Editing a nanobody against a cupin type-2 domain-containing protein

The target, a cupin type-2 domain-containing protein: MKTYSKTKIGNEGRVELHDQLGLTGAEISINQMPAGSNVPFVHAHKNNEEIYGILSGKGKAVIDGDEISLEAGDWLRISPAAKRQFFAGDDSSITYICIQVKENSLEGYTMDDAVAY

The starting binder, a 124-residue nanobody: QVQLQESGGGLVQPGGSLRLSCAASGFTFSDYVFSWVRQAPGEGREWVSGINPDSSLIDYADSVKGRFTIARDNVKNTLYLLMDSLKSDDTAVYYCAKYEKLSDSDFHYTTSSWGQGTQVTVSS

The two are predicted to dock like this:
């Protein structure tokens, strides 16, 4: 069995990496919302935090009633219970990475987990 | 081939009621998430309400919560918006929007089609 997997992201409106790469600790998706569109629901999670990284374009998030402008280079962490809804700009698409991982599951990071040879 | 046709708009006095309909054809209506979206003169689009295929998840913008009711009839392939206690701020063109579900895992949807819209005017 190979100890690695590799894939290439095309120009799809959404790409999920969990299945493509066999991820076991996170879901990672790349998403593009066209100008003037939005997620149709307010939602939250039970256990997982979400991290959003904005790759291009402009938009906003409404998180527990707070409006947050988004543009390329912005990163946002949202706690599981926070109610969120995402919007592309009226005249701009928005492309972003979304990482979903169980809150408080970061164990063994680089300082203590790395092994030099 | 996807077609969405809104109807039921019109002129109504403040405090009045209207029922909007969106008739759908060219696809399997019951598989999709829908929203109502509105656009007032000179403003951007504003999401109003969303509904999932079996109506188990329904949500509303704060500006319409308690006054508007979204519903769907998967037998008649029709989306509805019941609007009560209408205000002048509700004056807009109302569109139904069809979504593609791209993932079961995290509520990521993207809008794939829009209707032509129906005008609602609330004035005394």
């Amino acid at each position: 069995m190979k100890t690695y997997s590799k894939t290439k992201i095309g120009n799809e409106g959404r790409v999920e990496l969990h299945d493509q790469l066999g991820l076991t600790g996170a879901e990672i998706s790349i998403n593009q919302m066209p100008a003037g569109s939005n997620v149709p629901f307010v939602h939250a999670h039970k256990n997982n935090e979400e991290i959003y990284g904005i790759l291009s374009g402009k938009g906003k998030a409404v998180i527990d009633g707070d409006e947050i402008s988004l543009e390329a280079g912005d990163w946002l962490r949202i706690s599981p219970a926070a109610k969120r809804q995402f919007f592309a700009g009226d005249d701009s698409s928005i492309t972003y990475i979304c990482i979903q991982v169980k809150e408080n599951s970061l164990e063994g990071y680089t300082m203590d987990d790395a092994v030099a040879y | 081939q996807v077609q969405l046709q809104e109807s039921g708009g019109g002129l109504v006095q403040p405090g009045g009621s209207l029922r909007l309909s969106c008739a759908a054809s060219g696809f399997t209506f019951s598989d999709y998430v829908f929203s109502w979206v509105r656009q007032a003169p000179g403003e951007g689009r504003e999401w109003v309400s969303g509904i999932n295929p079996d109506s188990s998840l329904i949500d509303y913008a704060d500006s319409v919560k308690g006054r508007f009711t979204i519903a769907r009839d998967n037998v008649k392939n029709t989306l509805y918006l019941l609007m009560d206690s209408l205000k002048s701020d509700d004056t807009a063109v109302y569109y139904c929007a069809k979504y593609e579900k791209l993932s079961d895992s995290d509520f990521h949807y993207t809008t794939s089609s829009w209707g032509q819209g129906t005008q609602v005017t609330v004035s005394s």

The site has two kinds of surface. A target loop from S37 to V42 presents the nonpolar P40 and F41 to all three of the binder's recognition loops (CDRs). Nearby, CDR3 reaches a more polar region around target R14, E16, N31 and Y96. Numbering is sequential along each chain and follows no antibody scheme, and every edit is in the binder. All structures and outcomes here are computed predictions, untested by experiment.

The first variant is H108→F in CDR3, where the histidine lies against target R14, N31 and Y96 and hydrogen-bonds to Y96. The interface after this edit is predicted to be more stable, and the variant becomes the running best. Phenylalanine gives up target Y96 but adds M33 and V39, nonpolar neighbours that probably suit its ring. Binder S105 and D106 also gain hydrogen bonds to target R14 and H45, respectively.

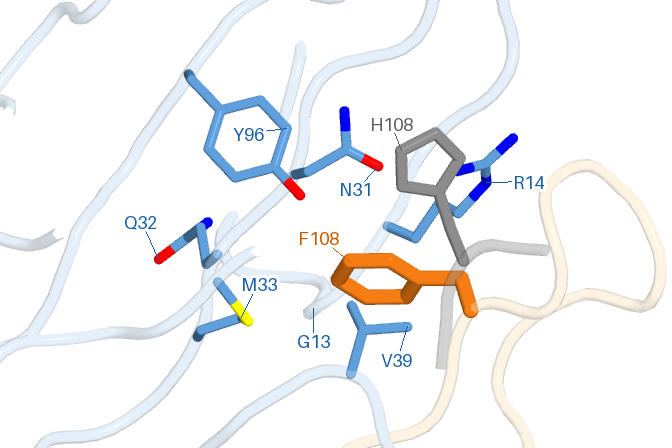
H108→F near target R14, N31, M33, V39 and Y96, with the old side chain gray, the new one orange and target residues blue. In every panel, a dashed line is a polar contact in that particular model; the discussion ignores those that don't recur across predictions.

S105→D replaces the CDR3 serine that now hydrogen-bonds to target R14. This variant is predicted to bind worse and is dropped. Although aspartate can pair with arginine, here it finds no steady partner, and binder D106 loses its bond to target H45. A second negative charge beside D106 may unsettle this version of the loop.

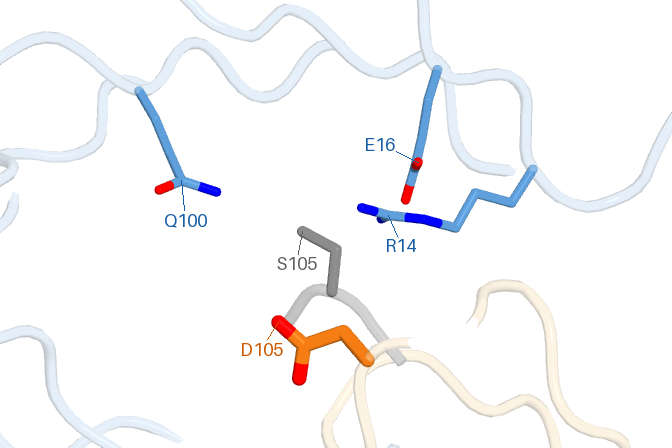
S105→D with target R14, E16 and Q100.

S105→D + T110→R changes the same serine along with a CDR3 threonine resting on target M33 and P34. The expected effect on affinity is detrimental, so neither edit is kept. Binder R110 retains only P34, while D105 sits near the negative target E16. Repulsion may contribute, but the aspartate was already unfavourable alone, so the arginine's role is unclear.

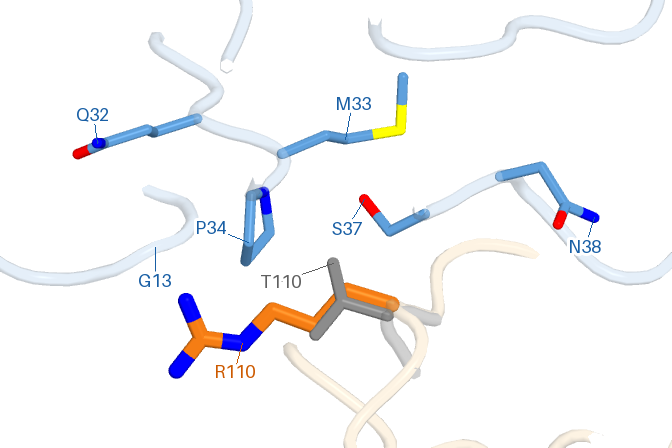
T110→R with target M33, P34 and S37.

D59→V alters a CDR2 aspartate that touches target F41 and V42 and hydrogen-bonds to the V42 backbone. Judged against the running best, the modelled effect on binding is a reduction. Valine keeps only the F41 contact, and binder T111 loses its hydrogen bonds to target S37. Even a nonpolar stretch has polar backbone groups, and the aspartate probably serves one of them.

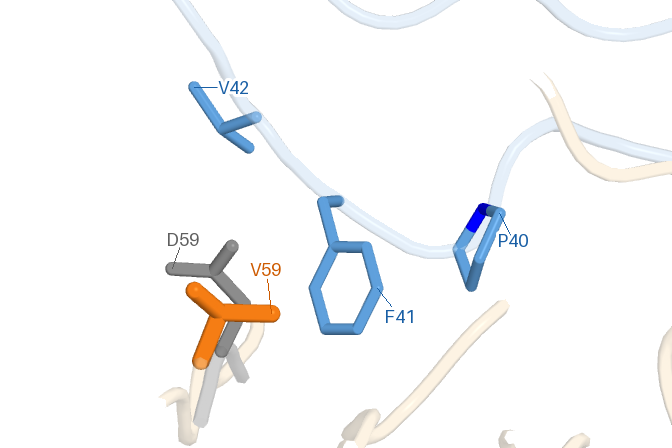
D59→V with target P40, F41 and V42.

T111→I changes a CDR3 threonine that sits against target S37 and bonds to it through both side chain and backbone. The short version: better predicted binding, and the edit joins F108 in the running best. Isoleucine keeps the backbone bond and the packing, although binder F108 no longer reaches target V39. The hydroxyl seems dispensable, and a larger nonpolar group may cover this spot better.

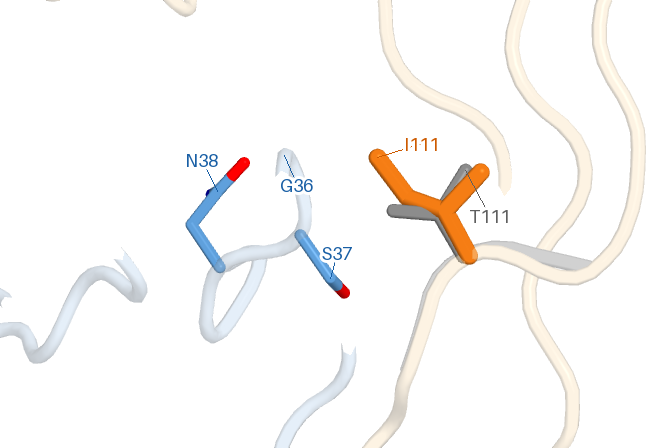
T111→I with target G36, S37 and N38.

G50→L + L102→Q edits a CDR2 glycine that just grazes target P40 and F41, and a CDR3 leucine lying on target G13. My read of the prediction is a large loss in affinity, so the pair is discarded. The variant has no reliably modelled position on the target, leaving no contacts to interpret. Leucine may be too bulky for the glycine's space, but neither edit is tested alone.

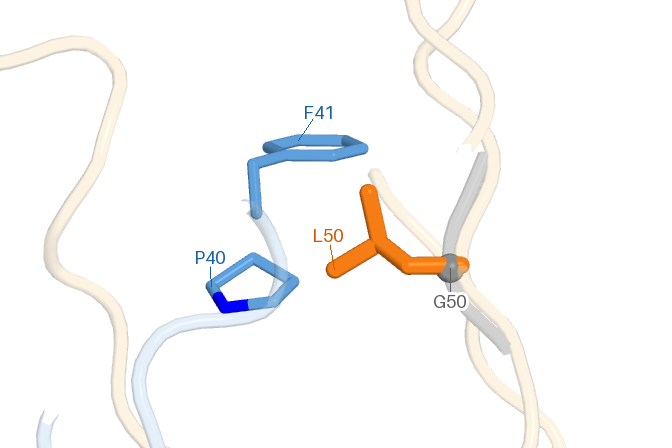
G50→L with target P40 and F41, the variant laid onto the earlier design's pose.

V33→F + I51→M enlarges a CDR1 valine that meets target P40 and F41, and replaces a CDR2 isoleucine that only brushes F41. The resulting interface is predicted to be far less stable, and the running best stands. Binder F33 still touches both target residues, M51 has no lasting contact, and binder N52 loses target F41. CDR3 also loses hydrogen bonds to target R14 and H45. The bigger ring might shift the whole binder, though the two edits cannot be separated.

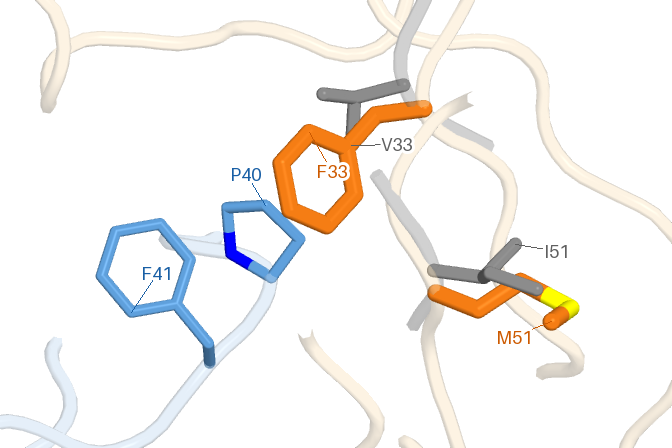
V33→F + I51→M with target P40 and F41.

S103→Y replaces a CDR3 serine that leans on target R14 and hydrogen-bonds to E16. This one is dropped, with far worse binding predicted. Tyrosine reaches target G13, R14 and the Q32 backbone, but the E16 bond disappears, as do the polar links from binder S105 and D106 to target R14. Its new contacts appear to cost the network around that arginine.

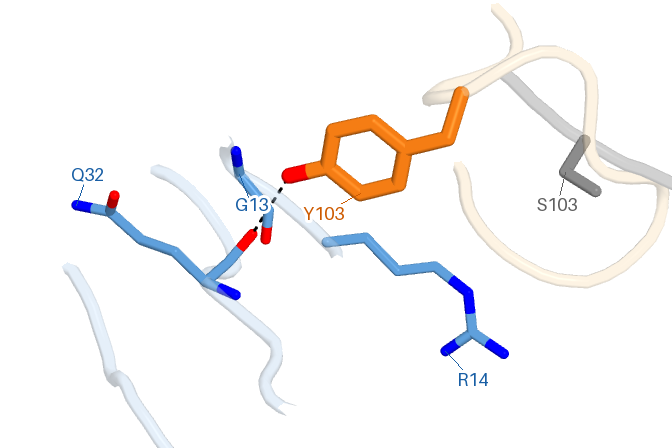
S103→Y with target G13, R14 and Q32, the old binder laid onto the new pose.

L57→K changes a CDR2 leucine in contact with target F41. The computed effect on affinity is detrimental, so leucine stays. Lysine also touches F41, and the contacts alone do not explain the result. Possibly a charged side chain is a poorer cover for an aromatic ring.

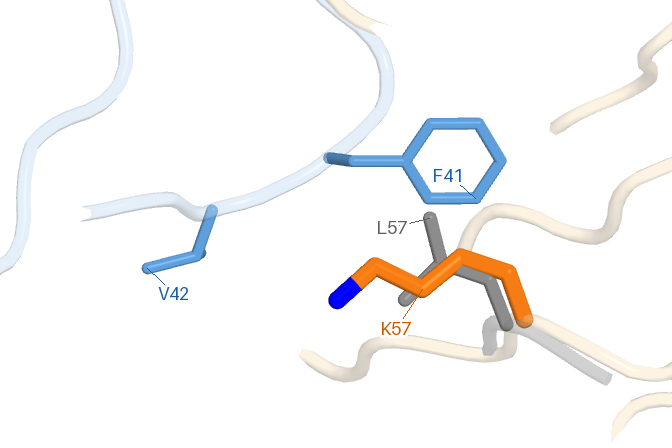
L57→K with target F41 and V42.

F108→H restores the original residue where phenylalanine touches target R14, N31 and M33. Against the running best, the predicted effect on binding is a large reduction. Histidine hydrogen-bonds to target R14 and Y96 but leaves N31 and M33, and binder T110 comes away from target M33 and P34. As in the first variant, nonpolar packing here seems worth more than those hydrogen bonds, and F108 stays.

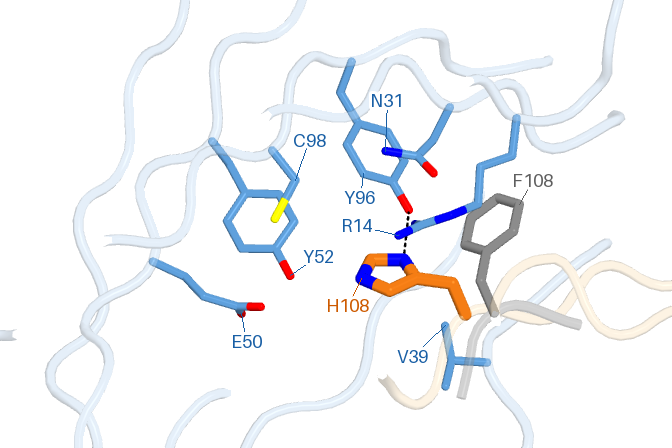
F108→H with target R14, N31 and Y96.

L102→D puts a charge in place of the leucine lying on target G13. In short, the prediction is worse binding, and the edit is left behind. Aspartate makes no steady contact, and binder S103, S105 and D106 lose hydrogen bonds to target E16, R14 and H45, respectively. A nonpolar contact at 102 may help position the rest of the loop.

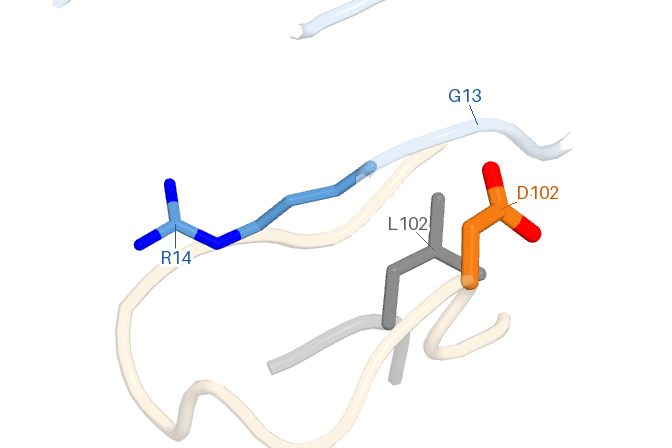
L102→D with target G13 and R14.

D59→Y returns to the aspartate that touches target F41 and V42 and bonds to the V42 backbone. I read the modelled outcome as a loss in affinity, so aspartate remains. Tyrosine keeps both neighbours but lacks the bond, which suggests that packing alone is not enough here.

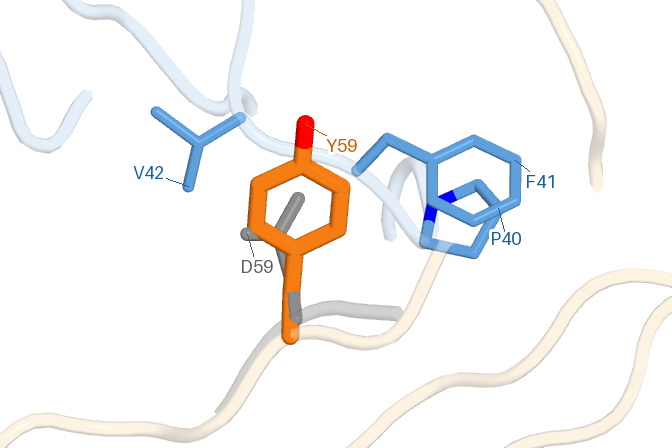
D59→Y with target P40, F41 and V42.

I51→Q + D59→L changes that aspartate together with the isoleucine at the fringe of target F41. The computed interface is far less stable, and both edits are set aside. Leucine touches target F41 and V42 without the backbone bond, glutamine has no steady partner, and binder W47 and T110 lose contacts. The missing bond fits the other edits at 59, while a polar residue at the usually inward-facing 51 may add damage of its own.

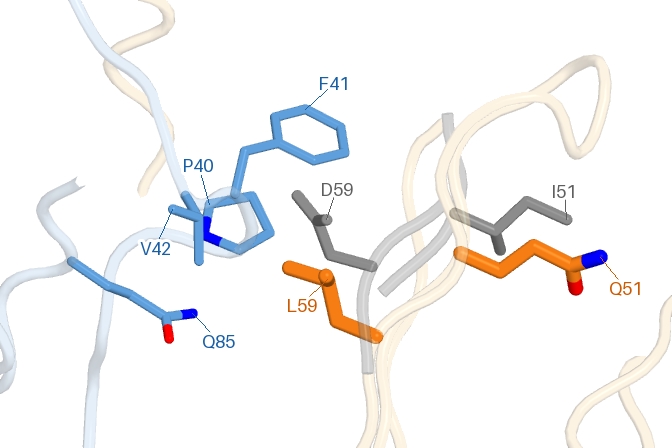
I51→Q + D59→L with target P40, F41, V42 and Q85.

L102→F + S105→D replaces the leucine on target G13 and the serine bonded to target R14. This variant is a keeper, predicted to bind better, and becomes the running best. Binder F102 covers both G13 and R14. Binder D105 now forms a salt bridge with R14 and a hydrogen bond to target Q100, despite lying near target E16. The ring may hold the arginine where the aspartate can reach it, which would explain why S105→D fared differently before. However, L102→F is never tested alone, and the earlier variants with D105 lacked I111, so the credit cannot be divided.

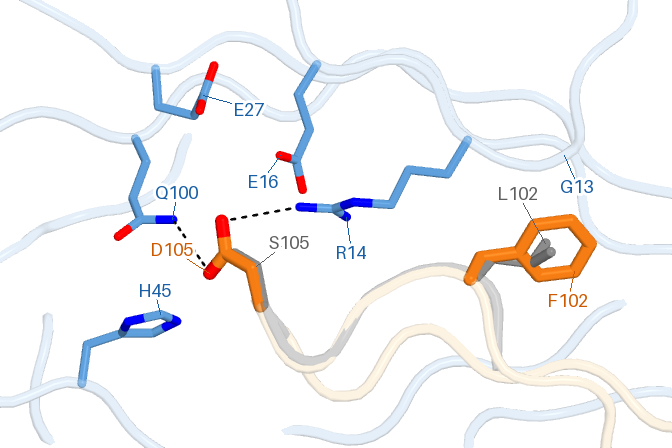
L102→F + S105→D with target G13, R14, E16 and Q100.

D106→G removes a CDR3 side chain that forms a salt bridge with target R14 and hydrogen-bonds to H43 and H45, while sitting near the like-charged E50. The expected effect on affinity is strongly detrimental, so the edit is not kept. Glycine holds no steady contact, binder D105 loses target Q100, and binder F107 loses target F41. Lost bonds and a more flexible loop probably outweigh any relief from repulsion.

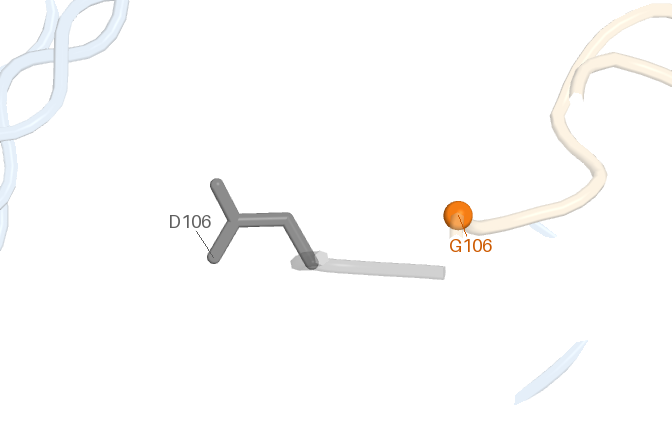
D106→G, the old binder laid onto the new pose, with no target residue close enough to be drawn.

The overall best design carries L102→F + S105→D + H108→F + T111→I. It is predicted to bind far better than the starting nanobody, and its interface is modelled with confidence.

Its sequence: QVQLQESGGGLVQPGGSLRLSCAASGFTFSDYVFSWVRQAPGEGREWVSGINPDSSLIDYADSVKGRFTIARDNVKNTLYLLMDSLKSDDTAVYYCAKYEKFSDDDFFYTISSWGQGTQVTVSS

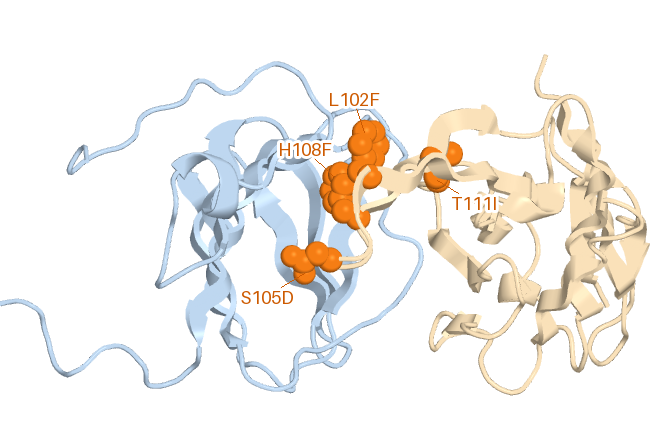
The whole final complex, with the target pale blue, the binder pale orange and the side chains that differ from the start as orange spheres.

Around target R14, the predictions favor a CDR3 that combines aromatic packing with a polar network. That means phenylalanine at binder 108 reaching target M33, a small hydrogen-bonding serine at 103, and aspartate at 106. Aspartate at 105 is favored only in the design that also has phenylalanine at 102. Along the target's S37 to V42 loop, they favor isoleucine at binder 111, leucine at 57, and an aspartate at 59 that can bond to the target backbone.

The predictions disfavor a charge like lysine at binder 57 or aspartate at 102, a bulky tyrosine at 103, glycine at 106, histidine at 108, and nonpolar or aromatic replacements at 59. They also support leaving binder V33, G50 and I51 as they are, though that evidence comes only from paired edits.